An arginine, set in a loop among prolines, a tryptophan and a valine, marks this site on ACR, a protein from Bacillota. The binder is an antibody Fv with heavy (HC) and light (LC) chains, each numbered sequentially.

Target sequence, possibly a single domain: MKVMQNGAVIADRVSIADGFLKRLKGLMGKKTLRKGEGLLLENCSCIHTCFMRFAIDVVYFSKEYKVLYVETLPPWRVGRIVKGTKNILELPAHSAAGLAVGEACTIEGA

Starting design: VH: QVQLVQSGAEVKKPGASVKVSCKAFGYTDTNYSIHWVRQAPGQGLEWVGWINYNLGIINYAQKFQGRVTMTRDTSISTAYMELSRLRSDDTAVYYCARENQGKFAFDIWGQGTMVTVSS VL: DIQMTQSPSSVSASVGDRVTIACRASESVYGYFNWYQQRPGKAPQLLIYAASSLQSGVPSRFSGSGSGTDFTLTINSLQPEDFATYYCQQDFGGKLTFGGGTKLEIK

All structures and binding outcomes here are computed predictions, not measurements.

At the start, target Arg77 forms salt bridges with HC Glu99 and LC Asp91. LC aromatic rings cover target Pro74 and Pro75, while the HC also reaches target His48, Trp76, Val78 and Ile81. Each variant is built on the running best, initially this design, and compared with it. Only improvements carry forward.

## Variant 1

What happens with LC Tyr32 to Arg in CDR-L1 and LC Leu96 to Ile in CDR-L3?

Predicted binding is sharply reduced, and no reliable pose emerges. Tyr32 normally rests on target Pro74, while Leu96 only grazes target Arg77. Losing the ring against proline is a plausible cause, though the replacements are not separated.

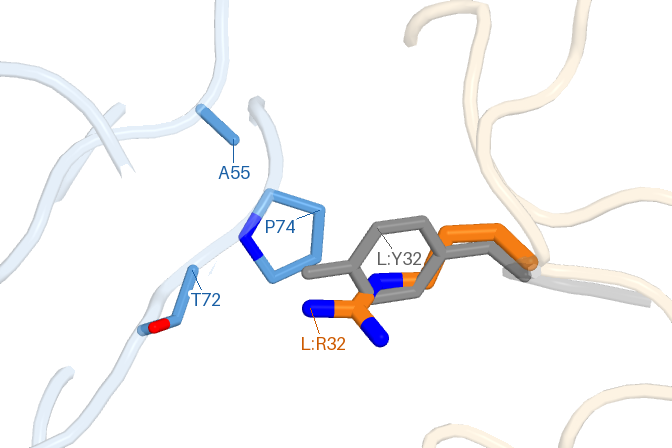
LC Tyr32 to Arg, overlaid on the earlier pose, with the old side chain gray, the new orange, and target Ala55, Thr72 and Pro74 blue. In every panel, a dashed line is a polar contact in that particular model; the discussion ignores those that don't recur across predictions.

## Variant 2

Does HC Asn59 to Val, in CDR-H2, make a difference?

Predicted binding is essentially unchanged, so Asn stays. Both side chains lie against target Trp76, suggesting that this contact does not need an amide.

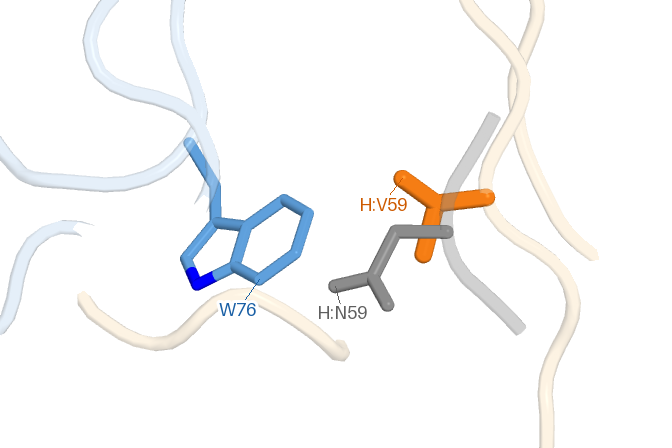
HC Asn59 to Val beside target Trp76.

## Variant 3

How does LC Phe92 to Leu, in CDR-L3, fare?

It is expected to hurt greatly. Phe92 covers target Pro74 and Pro75, whereas the Leu variant cannot be placed with confidence. Flat aromatic faces stack well on proline, so hydrophobicity alone is probably insufficient.

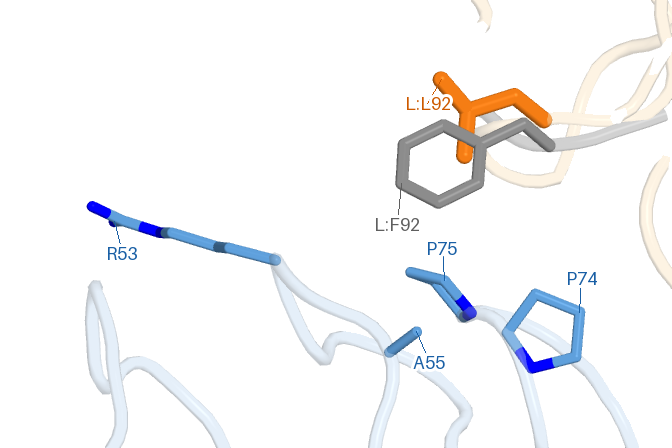
LC Phe92 to Leu near target Pro74 and Pro75.

## Variant 4

What follows from HC Tyr53 to Ile and HC Ile57 to Leu, both in CDR-H2?

Predicted binding is improved, and both enter the running best. Position 53 has no stable target contact before or after. Leu57 keeps the contact with target His48 and adds Cys50. Branching farther from the backbone may fit this patch better, although Ile53 could contribute indirectly.

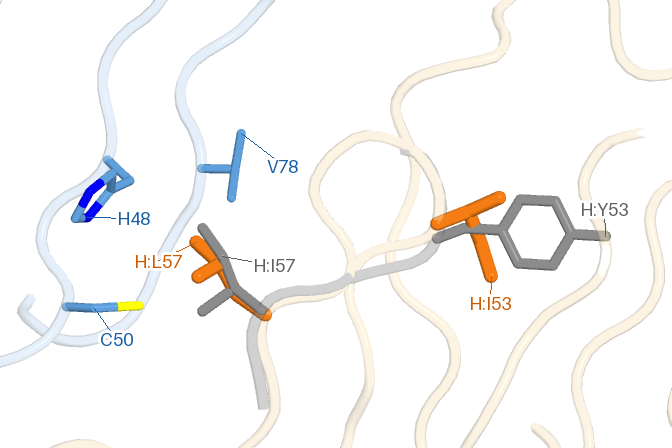
HC Ile57 to Leu and Tyr53 to Ile, with target His48, Cys50 and Val78.

## Variant 5

What does HC Asn59 to Ile do?

The predicted effect is strongly negative. Asn59 sits against target Trp76, but with Ile the pose becomes uncertain. Since Val is tolerated, albeit in the starting design, the space may be too tight for one more carbon.

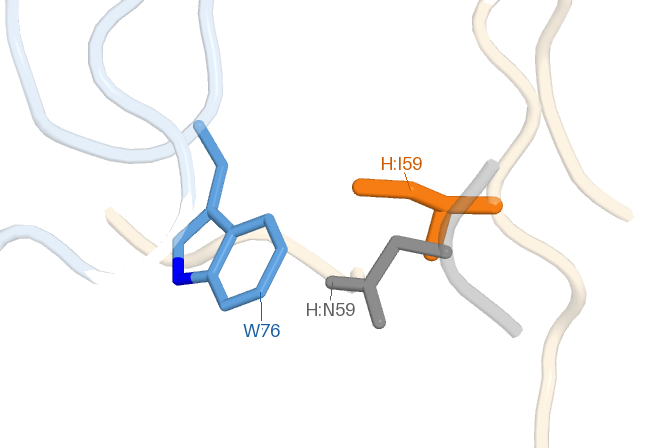
HC Asn59 to Ile beside target Trp76.

## Variant 6

How do HC Leu57 to Pro and HC Asn59 to Phe perform together?

They greatly reduce predicted binding. The original residues touch target His48, Cys50 and Trp76; the variant has no dependable pose. Proline may distort the backbone, and Phe may crowd the tryptophan.

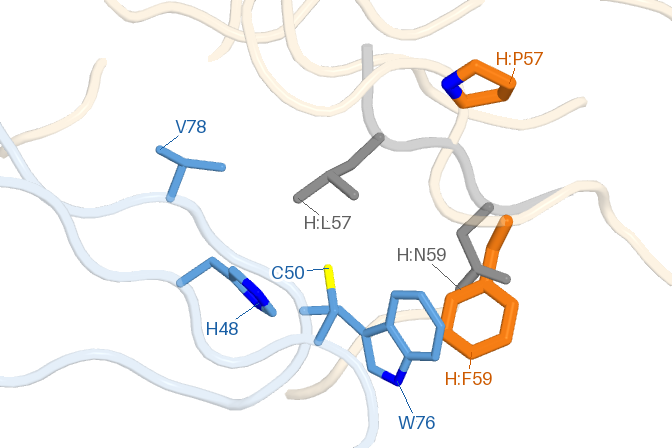
HC Leu57 to Pro and Asn59 to Phe, overlaid on the earlier pose near target His48, Cys50 and Trp76.

## Variant 7

What is the effect of HC Gln101 to Glu in CDR-H3?

Predicted binding stays about level, and Gln is kept. Gln101 hydrogen-bonds to the backbone of target Val78 and leans on Arg80, whereas Glu only brushes Arg80. Attraction to that arginine may offset the lost bond.

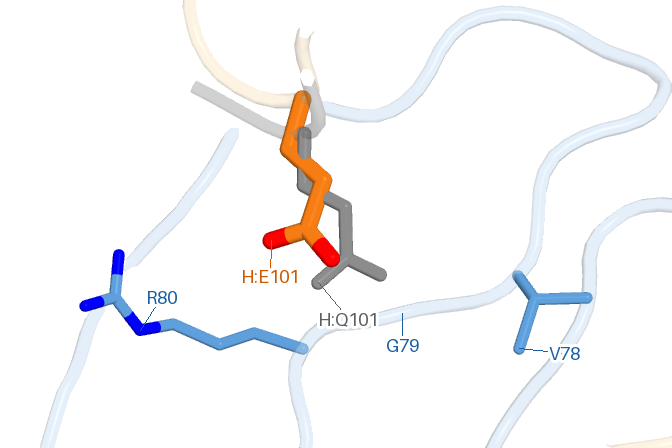
HC Gln101 to Glu near target Val78, Gly79 and Arg80.

## Variant 8

What comes of LC Gly93 to Pro with LC Leu96 to Asp, both in CDR-L3?

The pair is expected to hurt, and leaves the pose unresolved. Gly93 has no lasting target contact and Leu96 scarcely reaches target Arg77, so direct contacts explain little. A stiffer loop or a poorly accommodated charge could be responsible.

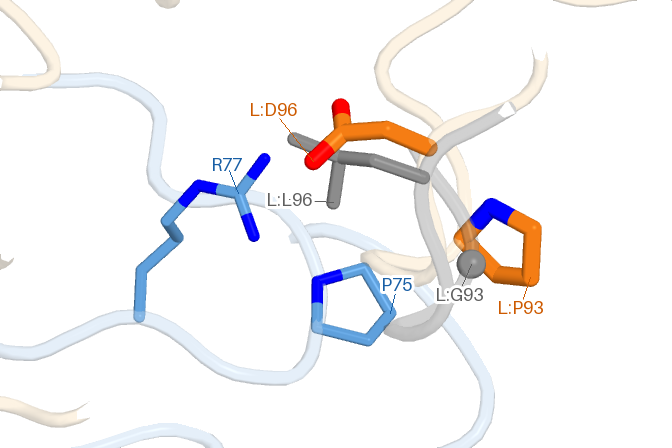
LC Gly93 to Pro and Leu96 to Asp, with target Pro75 and Arg77.

## Variant 9

How does LC Tyr32 to Glu compare?

Predicted binding is greatly reduced, with no trustworthy pose. This replacement isolates position 32, and suggests that a carboxylate is a poor substitute for a ring against the nonpolar target Pro74.

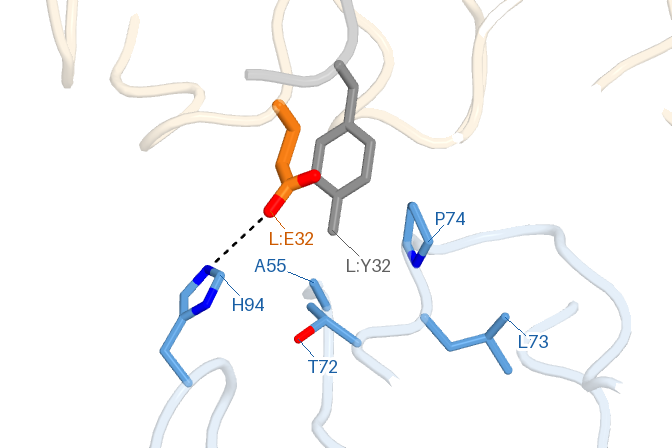
LC Tyr32 to Glu near target Thr72, Leu73 and Pro74.

## Variant 10

What about HC Asn59 to Trp with LC Phe92 to Met?

The predicted effect is large and negative. Asn59 meets target Trp76 and Phe92 meets target Pro75, but their successors cannot be located reliably. Excess bulk at 59 and a missing ring at 92 are both plausible causes.

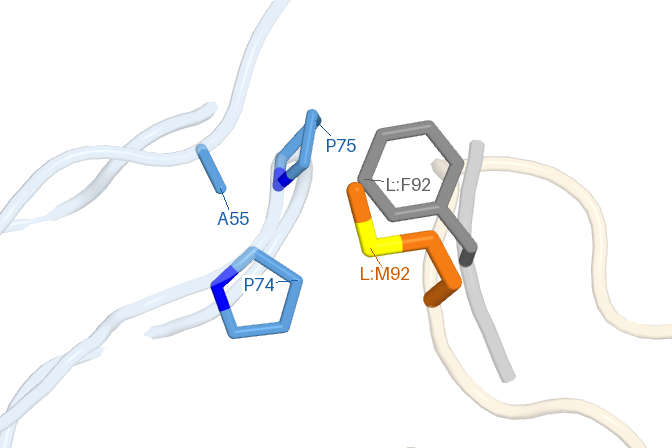
LC Phe92 to Met near target Ala55, Pro74 and Pro75.

## Variant 11

Where does HC Asn31 to Asp, in CDR-H1, lead when paired with LC Phe92 to Val?

Predicted binding falls steeply, and the pose is unsettled. Asn31 hydrogen-bonds to the backbone of target Gly79 and touches Ile81. Asp lacks the amide donor, and Val lacks the ring that covers target Pro75; either loss could matter.

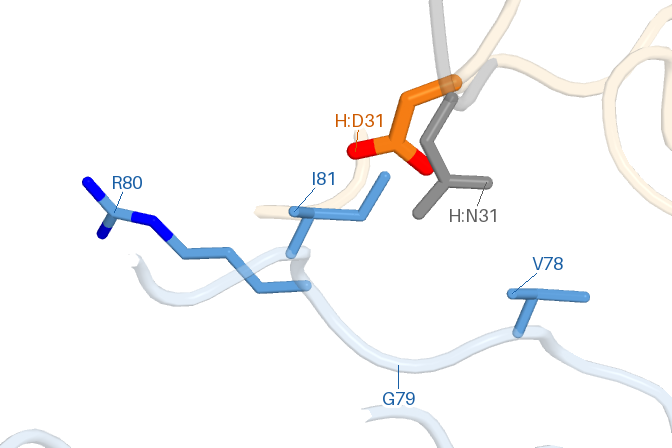
HC Asn31 to Asp near target Gly79 and Ile81.

## Variant 12

What results from HC Asn54 to Leu in CDR-H2?

It is expected to help, and joins the running best. Asn hardly reaches target Ile81, while Leu settles against it. A nonpolar partner probably suits this hydrophobic side chain better than an amide does.

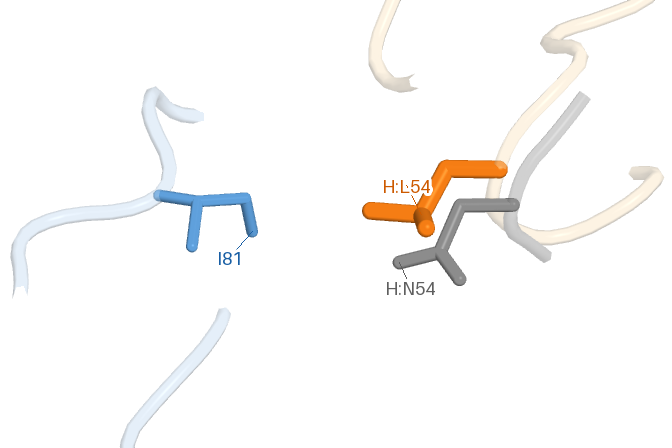
HC Asn54 to Leu beside target Ile81.

## Variant 13

How do HC Gln101 to Tyr and LC Tyr32 to Ile fare?

Predicted binding is reduced. Tyr101 retains the hydrogen bond to target Val78 but leaves Arg80, and Ile32 still touches target Pro74. Elsewhere, LC Asp91 loses its backbone hydrogen bond to target Arg77, and LC Phe92 comes off target Pro75, suggesting a shift in how the LC sits.

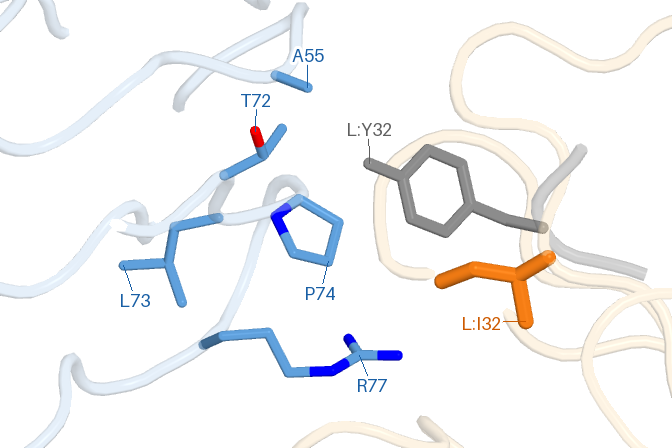
LC Tyr32 to Ile near target Pro74 and Arg77.

## Variant 14

What if HC Phe104 to His, in CDR-H3, accompanies LC Phe92 to Leu?

This is expected to hurt badly. Phe104 nestles among target Leu73, Pro74 and Arg77; His keeps only Pro74 of these, adding a hydrogen bond to the backbone of target Thr72. Leu92 merely skims target Ala55 and the prolines. Since Leu92 is damaging alone, the histidine's share is unclear.

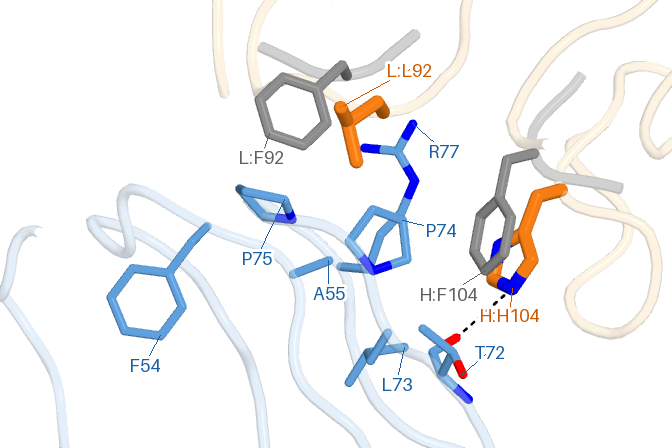
HC Phe104 to His and LC Phe92 to Leu, with target Thr72, Pro74, Pro75 and Arg77.

## Variant 15

And if LC Phe33 to Leu, in CDR-L1, accompanies LC Phe92 to Leu?

Predicted binding is again much reduced. Position 33 makes no persistent target contact either way, while the contact of position 92 with target Pro75 dwindles. That missing ring could account for the result.

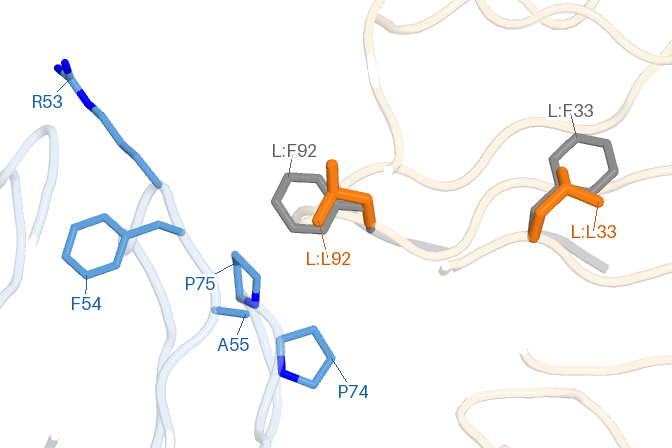
LC Phe92 to Leu and Phe33 to Leu, with target Pro74 and Pro75.

## Variant 16

What do HC Thr30 to Asp in CDR-H1 and LC Asp91 to Ser in CDR-L3 bring?

The predicted effect is positive, and both pass into the running best. Ser91 gives up the salt bridge to target Arg77 but keeps the backbone hydrogen bond. Position 30 still has no regular target contact, yet HC Asp29 now meets target Ile81, and HC Gln101 gains a backbone hydrogen bond to target Arg80. The loops may have settled more favorably, though neither replacement can be credited alone.

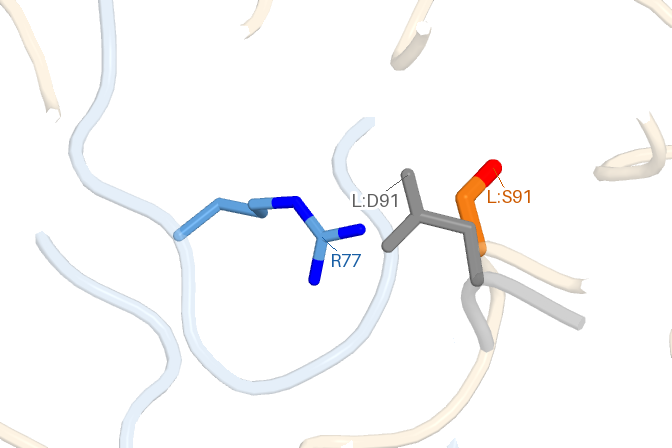
LC Asp91 to Ser beside target Arg77.

## Variant 17

What happens with HC Leu57 to Ser and HC Ile58 to Val in CDR-H2?

They reduce predicted binding. Ser57 loses touch with target His48 and Cys50, while position 58 grazes target Trp76 as before. The small, polar serine probably leaves that patch uncovered.

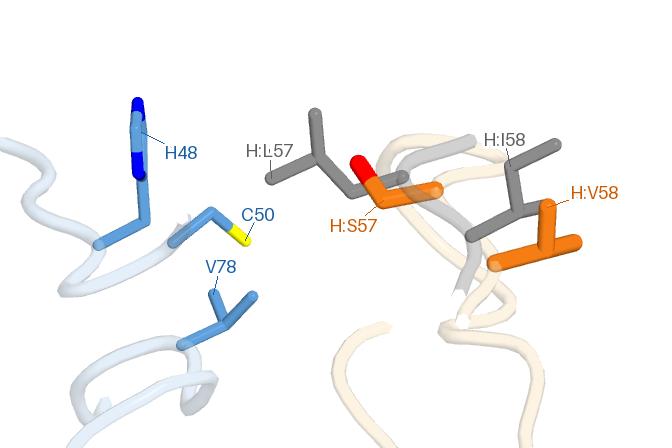
HC Leu57 to Ser and Ile58 to Val, with target His48, Cys50 and Val78.

## What the target wants

The overall best is variant 16, carrying HC Thr30 to Asp, Tyr53 to Ile, Asn54 to Leu and Ile57 to Leu, plus LC Asp91 to Ser. Its predicted binding is greatly improved over the start, with moderate confidence in the modelled interface.

Final design: VH: QVQLVQSGAEVKKPGASVKVSCKAFGYTDDNYSIHWVRQAPGQGLEWVGWINILLGLINYAQKFQGRVTMTRDTSISTAYMELSRLRSDDTAVYYCARENQGKFAFDIWGQGTMVTVSS VL: DIQMTQSPSSVSASVGDRVTIACRASESVYGYFNWYQQRPGKAPQLLIYAASSLQSGVPSRFSGSGSGTDFTLTINSLQPEDFATYYCQQSFGGKLTFGGGTKLEIK

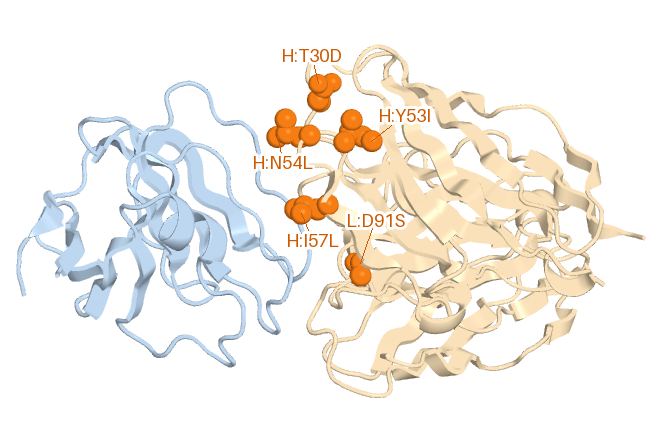
The final complex, with the target pale blue, the binder pale orange and side chains differing from the start as orange spheres.

The predictions favor aromatic rings around target Pro74 and Pro75: LC Tyr32, LC Phe92 and, less certainly, HC Phe104. Target Arg77 pairs with HC Glu99 and the backbone of LC residue 91, which apparently need not be acidic. The amides of HC Asn31 and Gln101 bond to the target backbone, though Glu is tolerated at 101. Leucine is favored at HC 54, against target Ile81, and probably at HC 57, against target His48 and Cys50.

The predictions disfavor losing either LC ring and placing anything larger than Asn or Val at HC 59, beside target Trp76. Paired replacements also caution against Pro or Ser at HC 57, and against combining Pro at LC 93 with Asp at LC 96.